Student: The target is a MerR family transcriptional regulator from Gammaproteobacteria, possibly just one domain: MPLKNQSRLYTISDLASEFGITPRTIRFYESERLLEPESRESHGTRHYGERARVRLKLILRGKRLGFSLAESKSLIELYNADSDNTEQLQRFLELIAQHRQQLQRQKQDIAVLEQELDAAEQRVRQAMPGSTAN

The starting binder is a nanobody, numbered sequentially along its chain: QVQLQESGGGLVQAGGSLRLSCAASGRNVNDYILGWFRQAPGKEREFVAAVSWSGRSTYNADSVKGRFTISRDNAKNTVSLQMNSLKPEDTAVYYCAAAKFAGDNEDEYLYWGQGTQVTVSS

Computed backbone of the complex, before any changes:
């Protein structure tokens, strides 16, 4: 009856290698209760299930998107493998919108600074000897 | 944006103790792993110790394990490094640093202090 080949198990080295991070980083996440090992024992090799692997993916996605630790925890806590995750996805959309809005403000600030540099450059070029057809 | 300022460096005899402190300021300091690195003259900067976001977990480099203890106080936004049984090879500039999600690679640390000199005499 091969219908129950559900959970693949991963060592800390497997996860570290897959995601390009160190085992120390994974242990930090575990100490913050963002991940849990499957087998509970600390003696011998720790094993992680697919639930922990999915949580690690969510953490690292949040890092790439610039989310805070608290924001990433809120998404992880809403995740349920046995549901459509509508609430988590709605929260994710909220965070994306907030971070996009922040990026747009930063882009506007850069554009204003570029305009100020352009104006300053124009004044300097006009003040240089021989800039006018005098 | 996080600003870091170290203090507590100085001259100490071998076998002695010293406590470094780092004041962290800025928004969301608690979203960062805090750590210490050091750089001896003519050598690459090396990891010394790191402490997790909550302070619940710490890691030390093998060269300082059992002698150095890192801790953080999130209410005061400080991280400390207690250095015991100091050796001349511990002489270096010590840097406080902050990383968002990882704690042992220099490349993961986004913010750095100016450093504080520790000199251990024979």
């Amino acid at each position: 009856m091969p219908l129950k080949n559900q959970s693949r198990l991963y060592t800390i080295s497997d996860l570290a290698s897959e995601f390009g991070i160190t085992p120390r980083t994974i242990r930090f996440y575990e100490s913050e209760r963002l991940l849990e090992p499957e087998s509970r024992e600390s003696h011998g090799t720790r094993h992680y299930g697919e639930r922990a692997r999915v949580r690690l993916k969510l953490i690292l996605r949040g890092k790439r998107l610039g989310f805070s630790l608290a924001e990433s925890k809120s998404l992880i806590e809403l995740y349920n493998a046995d549901s459509d995750n509508t609430e988590q996805l709605q929260r994710f959309l909220e965070l994306i919108a907030q971070h996009r809005q922040q990026l747009q403000r930063q882009k506007q600030d850069i554009a204003v600074l570029e305009q100020e540099l352009d104006a300053a450059e124009q004044r300097v070029r006009q003040a240089m000897p021989g800039s006018t057809a005098n | 944006q996080v600003q870091l300022q170290e203090s507590g460096g100085g001259l100490v005899q071998a076998g002695g103790s010293l406590r470094l402190s780092c004041a962290a300021s800025g928004r969301n300091v608690n979203d960062y792993i805090l750590g210490w690195f050091r750089q001896a003259p003519g050598k690459e900067r090396e990891f010394v110790a790191a402490v997790s976001w909550s302070g619940r977990s710490t890691y030390n480099a093998d060269s300082v394990k059992g002698r150095f203890t890192i801790s953080r106080d999130n209410a005061k936004n400080t991280v400390s490094l207690q250095m015991n049984s100091l050796k001349p090879e511990d002489t270096a500039v010590y840097y406080c640093a902050a990383a968002k999600f990882a704690g042992d690679n220099e490349d993961e640390y986004l913010y750095w202090g100016q450093g504080t000199q520790v000199t251990v005499s024979s």

Where does it sit?

Tutor: On target helices carrying Arg24, Phe28, Tyr29, Glu32, Ile59, Lys63 and Leu69, with loops around Thr22 and Phe67. Nothing here is measured in a lab: structures and outcomes alike are computed. Each variant is built on and compared with the incumbent, the best design so far.

Student: Take Lys100→Ala/Asp104→Asn/Glu108→Asp, in the binder's CDR3. Lys100 hydrogen-bonds to the target's Gly66 backbone, Asp104 to its Thr22, and Asp104 and Glu108 form salt bridges with its Arg24 and Lys63.

Tutor: That ranks far lower, with no reliable placement on the target. Disturbing several polar contacts probably hurts, but no single replacement can be blamed.

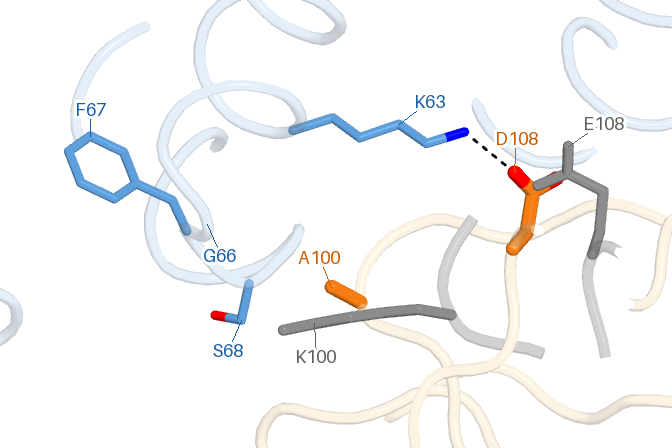
Lys100→Ala and Glu108→Asp near target Lys63 and Gly66, with old side chains gray, new ones orange and target residues blue. These views use one predicted model apiece and draw its polar contacts as dashes; the discussion ignores those that don't recur across predictions.

Student: What about Ser52→Thr in CDR2? The serine rests against target Phe28 and hydrogen-bonds to Glu32.

Tutor: It scores below the incumbent, and its position is uncertain. Threonine keeps the hydroxyl, so its extra methyl may be awkward here.

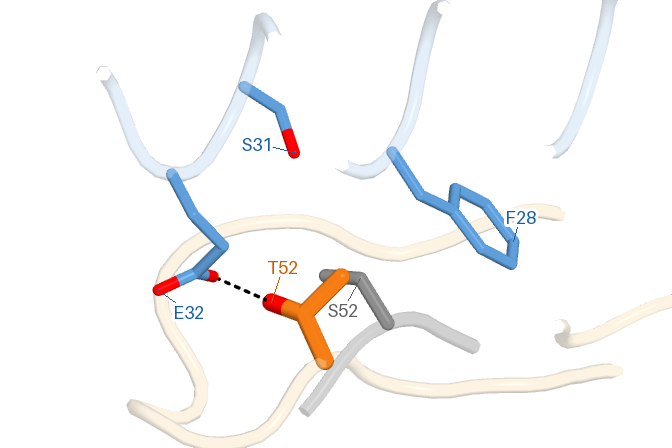
Ser52→Thr beside target Phe28, Ser31 and Glu32.

Student: Arg56→Phe/Phe101→Ser? Arg56 pairs with target Glu32, close to the like-charged Arg33. Phe101 lies against target Tyr29, Ile59 and Lys63, with a backbone hydrogen bond to Tyr29.

Tutor: The pair is predicted to be very harmful, leaving no trustworthy arrangement. It removes both a charge and a large nonpolar surface, and either could matter.

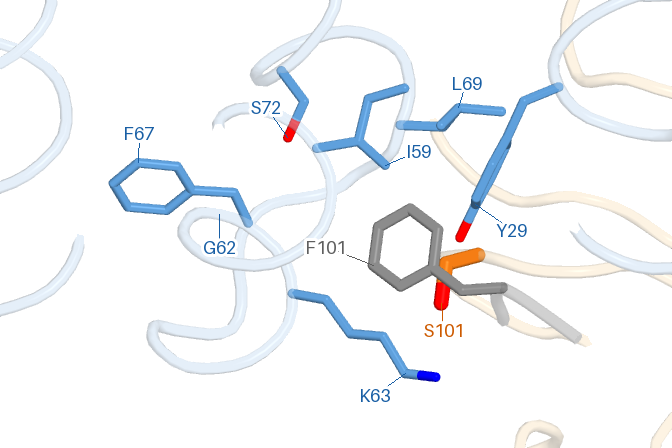
Phe101→Ser among target Tyr29, Ile59 and Lys63.

Student: And Ser54→Thr/Thr58→Arg/Phe101→Ala? Ser54 hydrogen-bonds to target Glu32 through backbone and side chain, Thr58 grazes Phe28, and Phe101 sits as before.

Tutor: This ranks lower, without a dependable structure. Losing the ring is again a suspect, though two other changes accompany it.

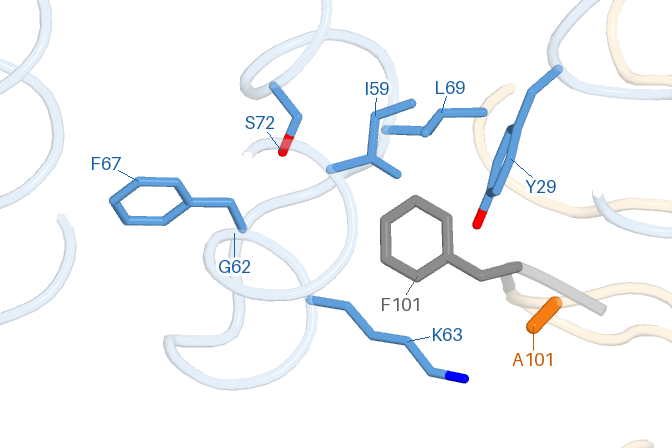
Phe101→Ala among target Tyr29, Ile59 and Lys63.

Student: How does Val51→Tyr/Asp104→Ser fare? Val51 only brushes target Phe28, while Asp104 holds Thr22 and Arg24.

Tutor: It scores far below the incumbent and cannot be placed with confidence. Serine cannot form the salt bridge, and a bulky tyrosine might also distort CDR2.

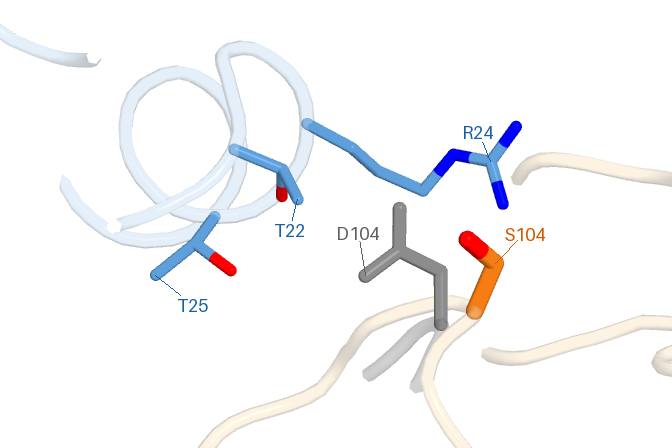
Asp104→Ser, overlaid on the incumbent's pose, by target Thr22, Arg24 and Thr25.

Student: In CDR1, Asp31 leans on target Ser68. What does Asp31→Asn do?

Tutor: It is predicted to be harmful, and the docking becomes unclear. The change mainly removes a charge, but that contact doesn't explain the result.

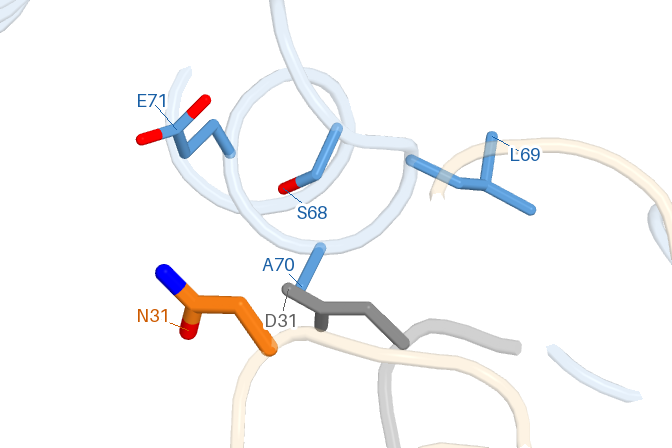
Asp31→Asn near target Ser68, Leu69 and Ala70.

Student: Ser57→Gly/Phe101→Tyr? Ser57 touches target Phe28, and Phe101 has its place by Tyr29, Ile59 and Lys63.

Tutor: This ranks higher and becomes the incumbent. Tyr101 hydrogen-bonds to target Ser72 and the backbones of Ile59 and Lys63, and its packing extends to Gly62, Phe67, Ser68 and Leu69. Gly57's backbone bonds to target Glu32, while binder Asp31 loses its contact. A ring with a polar tip plausibly suits this mixed pocket, though the glycine may contribute too.

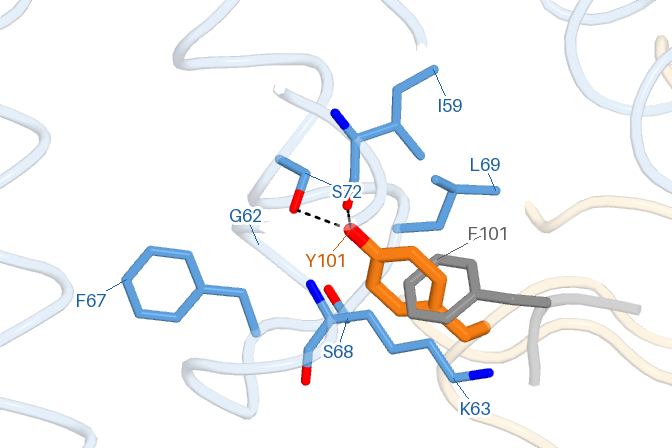
Phe101→Tyr among target Ile59, Lys63, Phe67, Leu69 and Ser72.

Student: What of Gly103→Phe, where the glycine hardly reaches target Thr25?

Tutor: It scores far above the incumbent and takes over. Phe103 lies against target Arg24 and Phe28. Binder Tyr101 regains the backbone bond to Tyr29, and Asp104 gains packing and a hydrogen bond with Thr22. The ring probably covers unused surface and steadies CDR3.

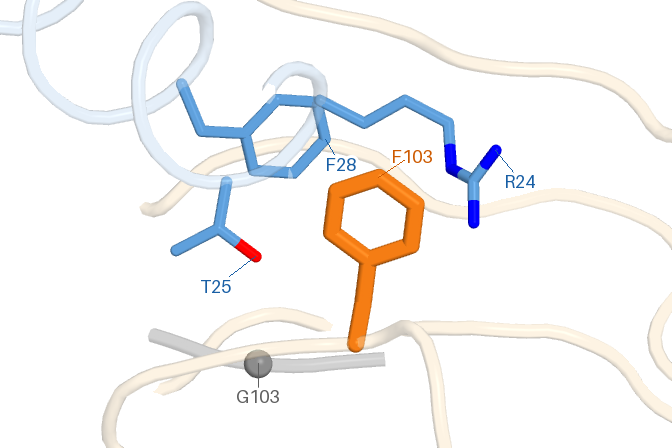
Gly103→Phe beside target Arg24, Thr25 and Phe28.

Student: Ala102→Ser/Glu108→Asp/Leu110→Asp? Ala102 skims target Thr25, Glu108 has its salt bridge to Lys63, and Leu110 makes no lasting contact.

Tutor: Together they are predicted to be helpful, and all three carry forward. Ser102 only brushes the target, Asp108 gives up the salt bridge, and Asp110 has no steady partner. However, the backbones of binder Phe103 and Asp104 now bond to target Arg24, and Asp104 also bonds to Thr22's backbone. The benefit may be indirect, through loop shape.

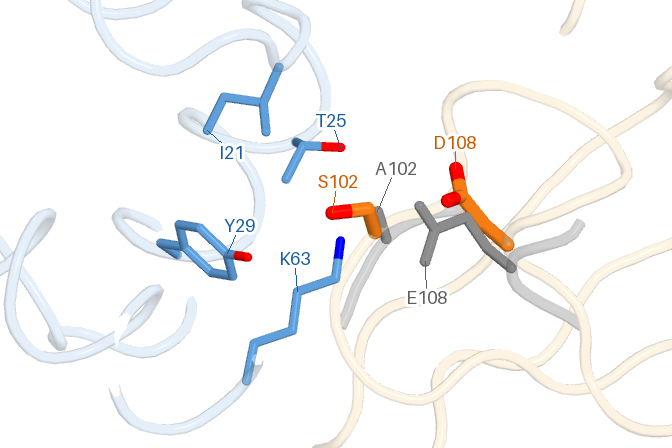
Ala102→Ser and Glu108→Asp near target Ile21, Thr25, Tyr29 and Lys63.

Student: And Ser52→Asp? The serine now nestles against target Phe28 and Glu32, keeping its hydrogen bond.

Tutor: That ranks much lower, with no credible placement. A carboxylate likely repels Glu32, and is also larger than serine.

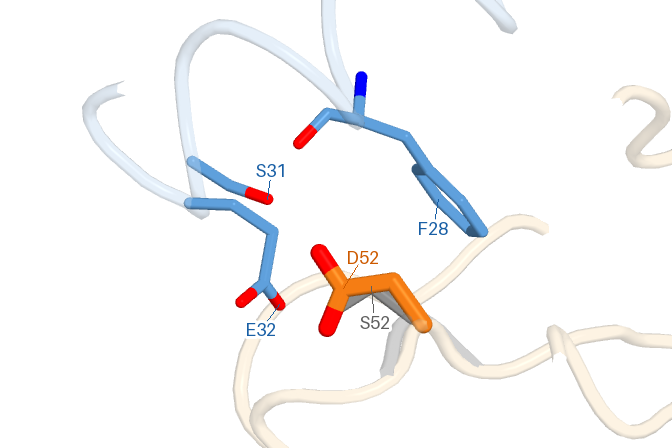
Ser52→Asp, overlaid on the incumbent's pose, by target Phe28 and Glu32.

Student: Consider Trp53→Arg/Ser54→Lys/Arg56→Leu. Trp53 spans target Phe28, Tyr29, Glu32 and Leu69. Ser54 bonds to Glu32, while Arg56 pairs with it and touches Ser31.

Tutor: The variant scores well below the incumbent, and its arrangement is unresolved. The new positive charges apparently cannot make up for the lost ring, hydroxyl and original salt bridge.

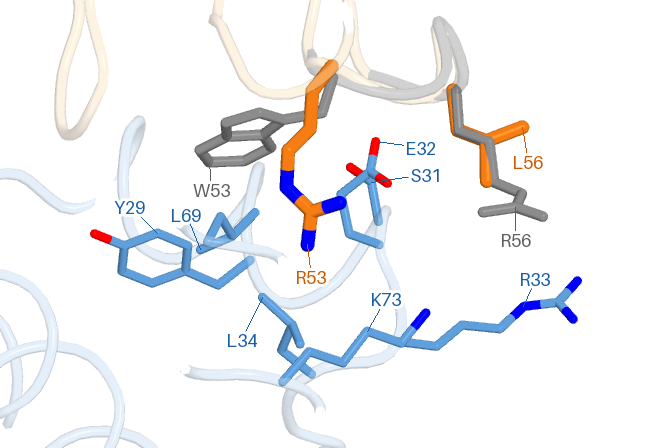
Trp53→Arg and Arg56→Leu, overlaid on the incumbent's pose, near target Tyr29, Glu32 and Leu69.

Student: Gly57 now just grazes target Phe28 and Ser31. What happens with Gly57→Phe?

Tutor: It is predicted to be strongly harmful. The ring does rest on both, but binder Ala50 loses Phe28, Trp53 loses Tyr29, and Ser54 loses its backbone bond to Glu32. The bulk seems to displace CDR2.

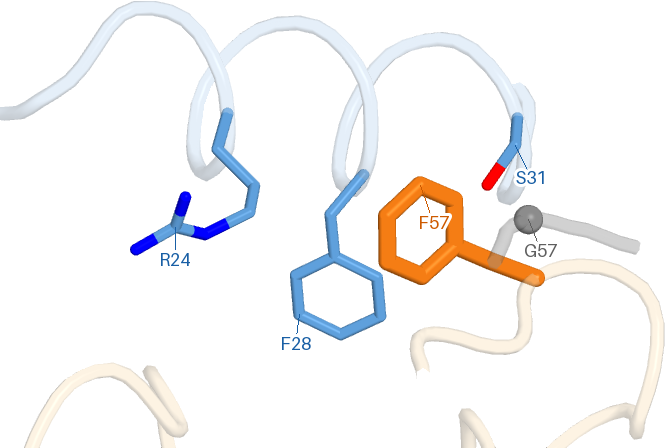
Gly57→Phe beside target Arg24, Phe28 and Ser31.

Student: Asp104→Ile? The aspartate hydrogen-bonds to target Thr22, Thr25 and Arg24, and keeps its salt bridge with Arg24.

Tutor: It ranks far lower. Ile104 merely leans on Arg24, and binder Phe103 loses its backbone bond there. This isolated change suggests the carboxylate matters, consistent with the earlier asparagine and serine variants.

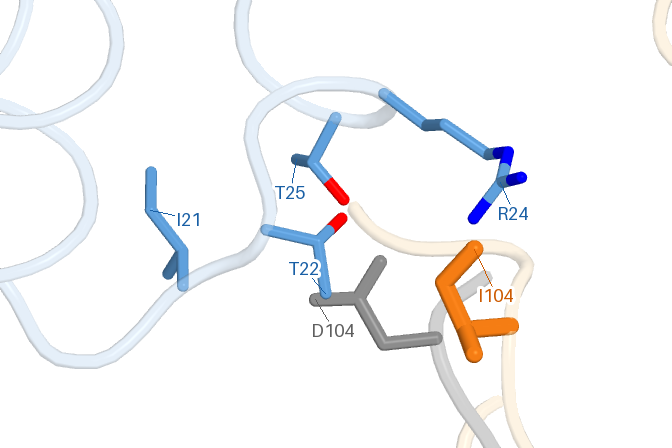
Asp104→Ile by target Thr22, Arg24 and Thr25.

Student: And Ser52→Thr/Tyr59→Phe? Ser52 meets target Phe28 and Glu32, and Tyr59 covers Arg24 and Phe28.

Tutor: The pair scores far below the incumbent. Both new residues keep those contacts, and binder Ser102 gains packing on Thr25. Yet Trp53 leaves Phe28, Phe103 loses its bond to Arg24, and Asp104 its bond to Thr22's backbone. Threonine may nudge its neighbors, but the tyrosine's missing hydroxyl could also count.

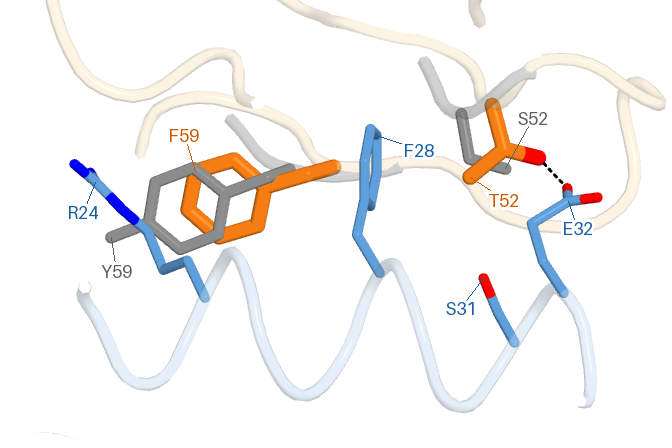
Ser52→Thr and Tyr59→Phe near target Arg24, Phe28 and Glu32.

Student: What about Ser52→Tyr/Asp108→Ser? Ser52 sits as before, and Asp108 scarcely meets target Lys63.

Tutor: That is predicted to be very harmful, with no convincing pose. Crowding at binder position 52 would fit all the larger residues tried there, although Ser108's effect isn't separated.

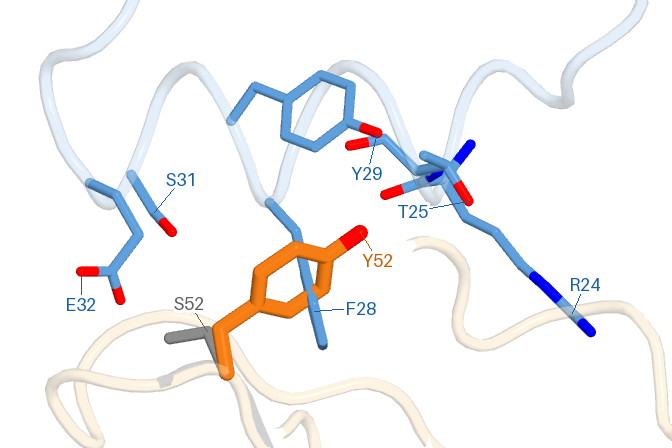
Ser52→Tyr, overlaid on the incumbent's pose, by target Phe28, Tyr29 and Glu32.

Student: Which design is best overall?

Tutor: The one carrying Ser57→Gly/Phe101→Tyr/Ala102→Ser/Gly103→Phe/Glu108→Asp/Leu110→Asp. It ranks far higher than the start, with a confidently predicted interface: QVQLQESGGGLVQAGGSLRLSCAASGRNVNDYILGWFRQAPGKEREFVAAVSWSGRGTYNADSVKGRFTISRDNAKNTVSLQMNSLKPEDTAVYYCAAAKYSFDNEDDYDYWGQGTQVTVSS

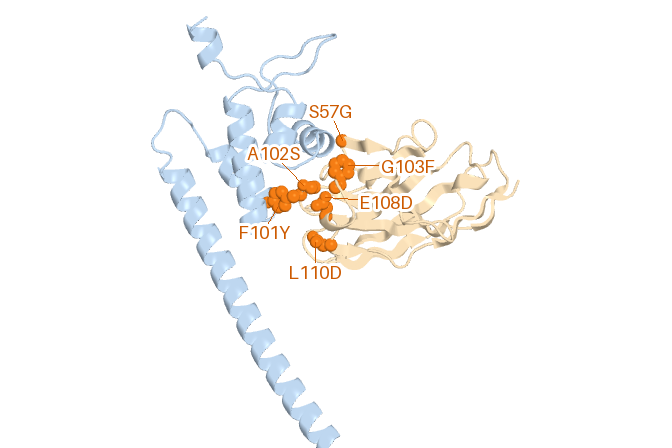
The final complex, target pale blue and binder pale orange, with side chains that differ from the start as orange spheres.

Student: So what does this target want?

Tutor: The predictions favor aromatic cover around target Phe28, from binder Trp53, Tyr59 and especially the added Phe103, plus a ring at binder 101, probably tyrosine, reaching Ile59, Lys63 and Ser72. They favor aspartate at binder 104 for target Thr22, Arg24 and Thr25. Target Glu32 is served by binder Ser52, Ser54 and Arg56, though the latter two, like Trp53 and Tyr59, are only changed in combinations. Binder Asp31 is preferred over asparagine, while the salt bridge from binder 108 looks dispensable. The predictions argue against bulk at binder 52 or 57, a negative charge beside target Glu32, and removing the ring at binder 101 or the carboxylate at 104.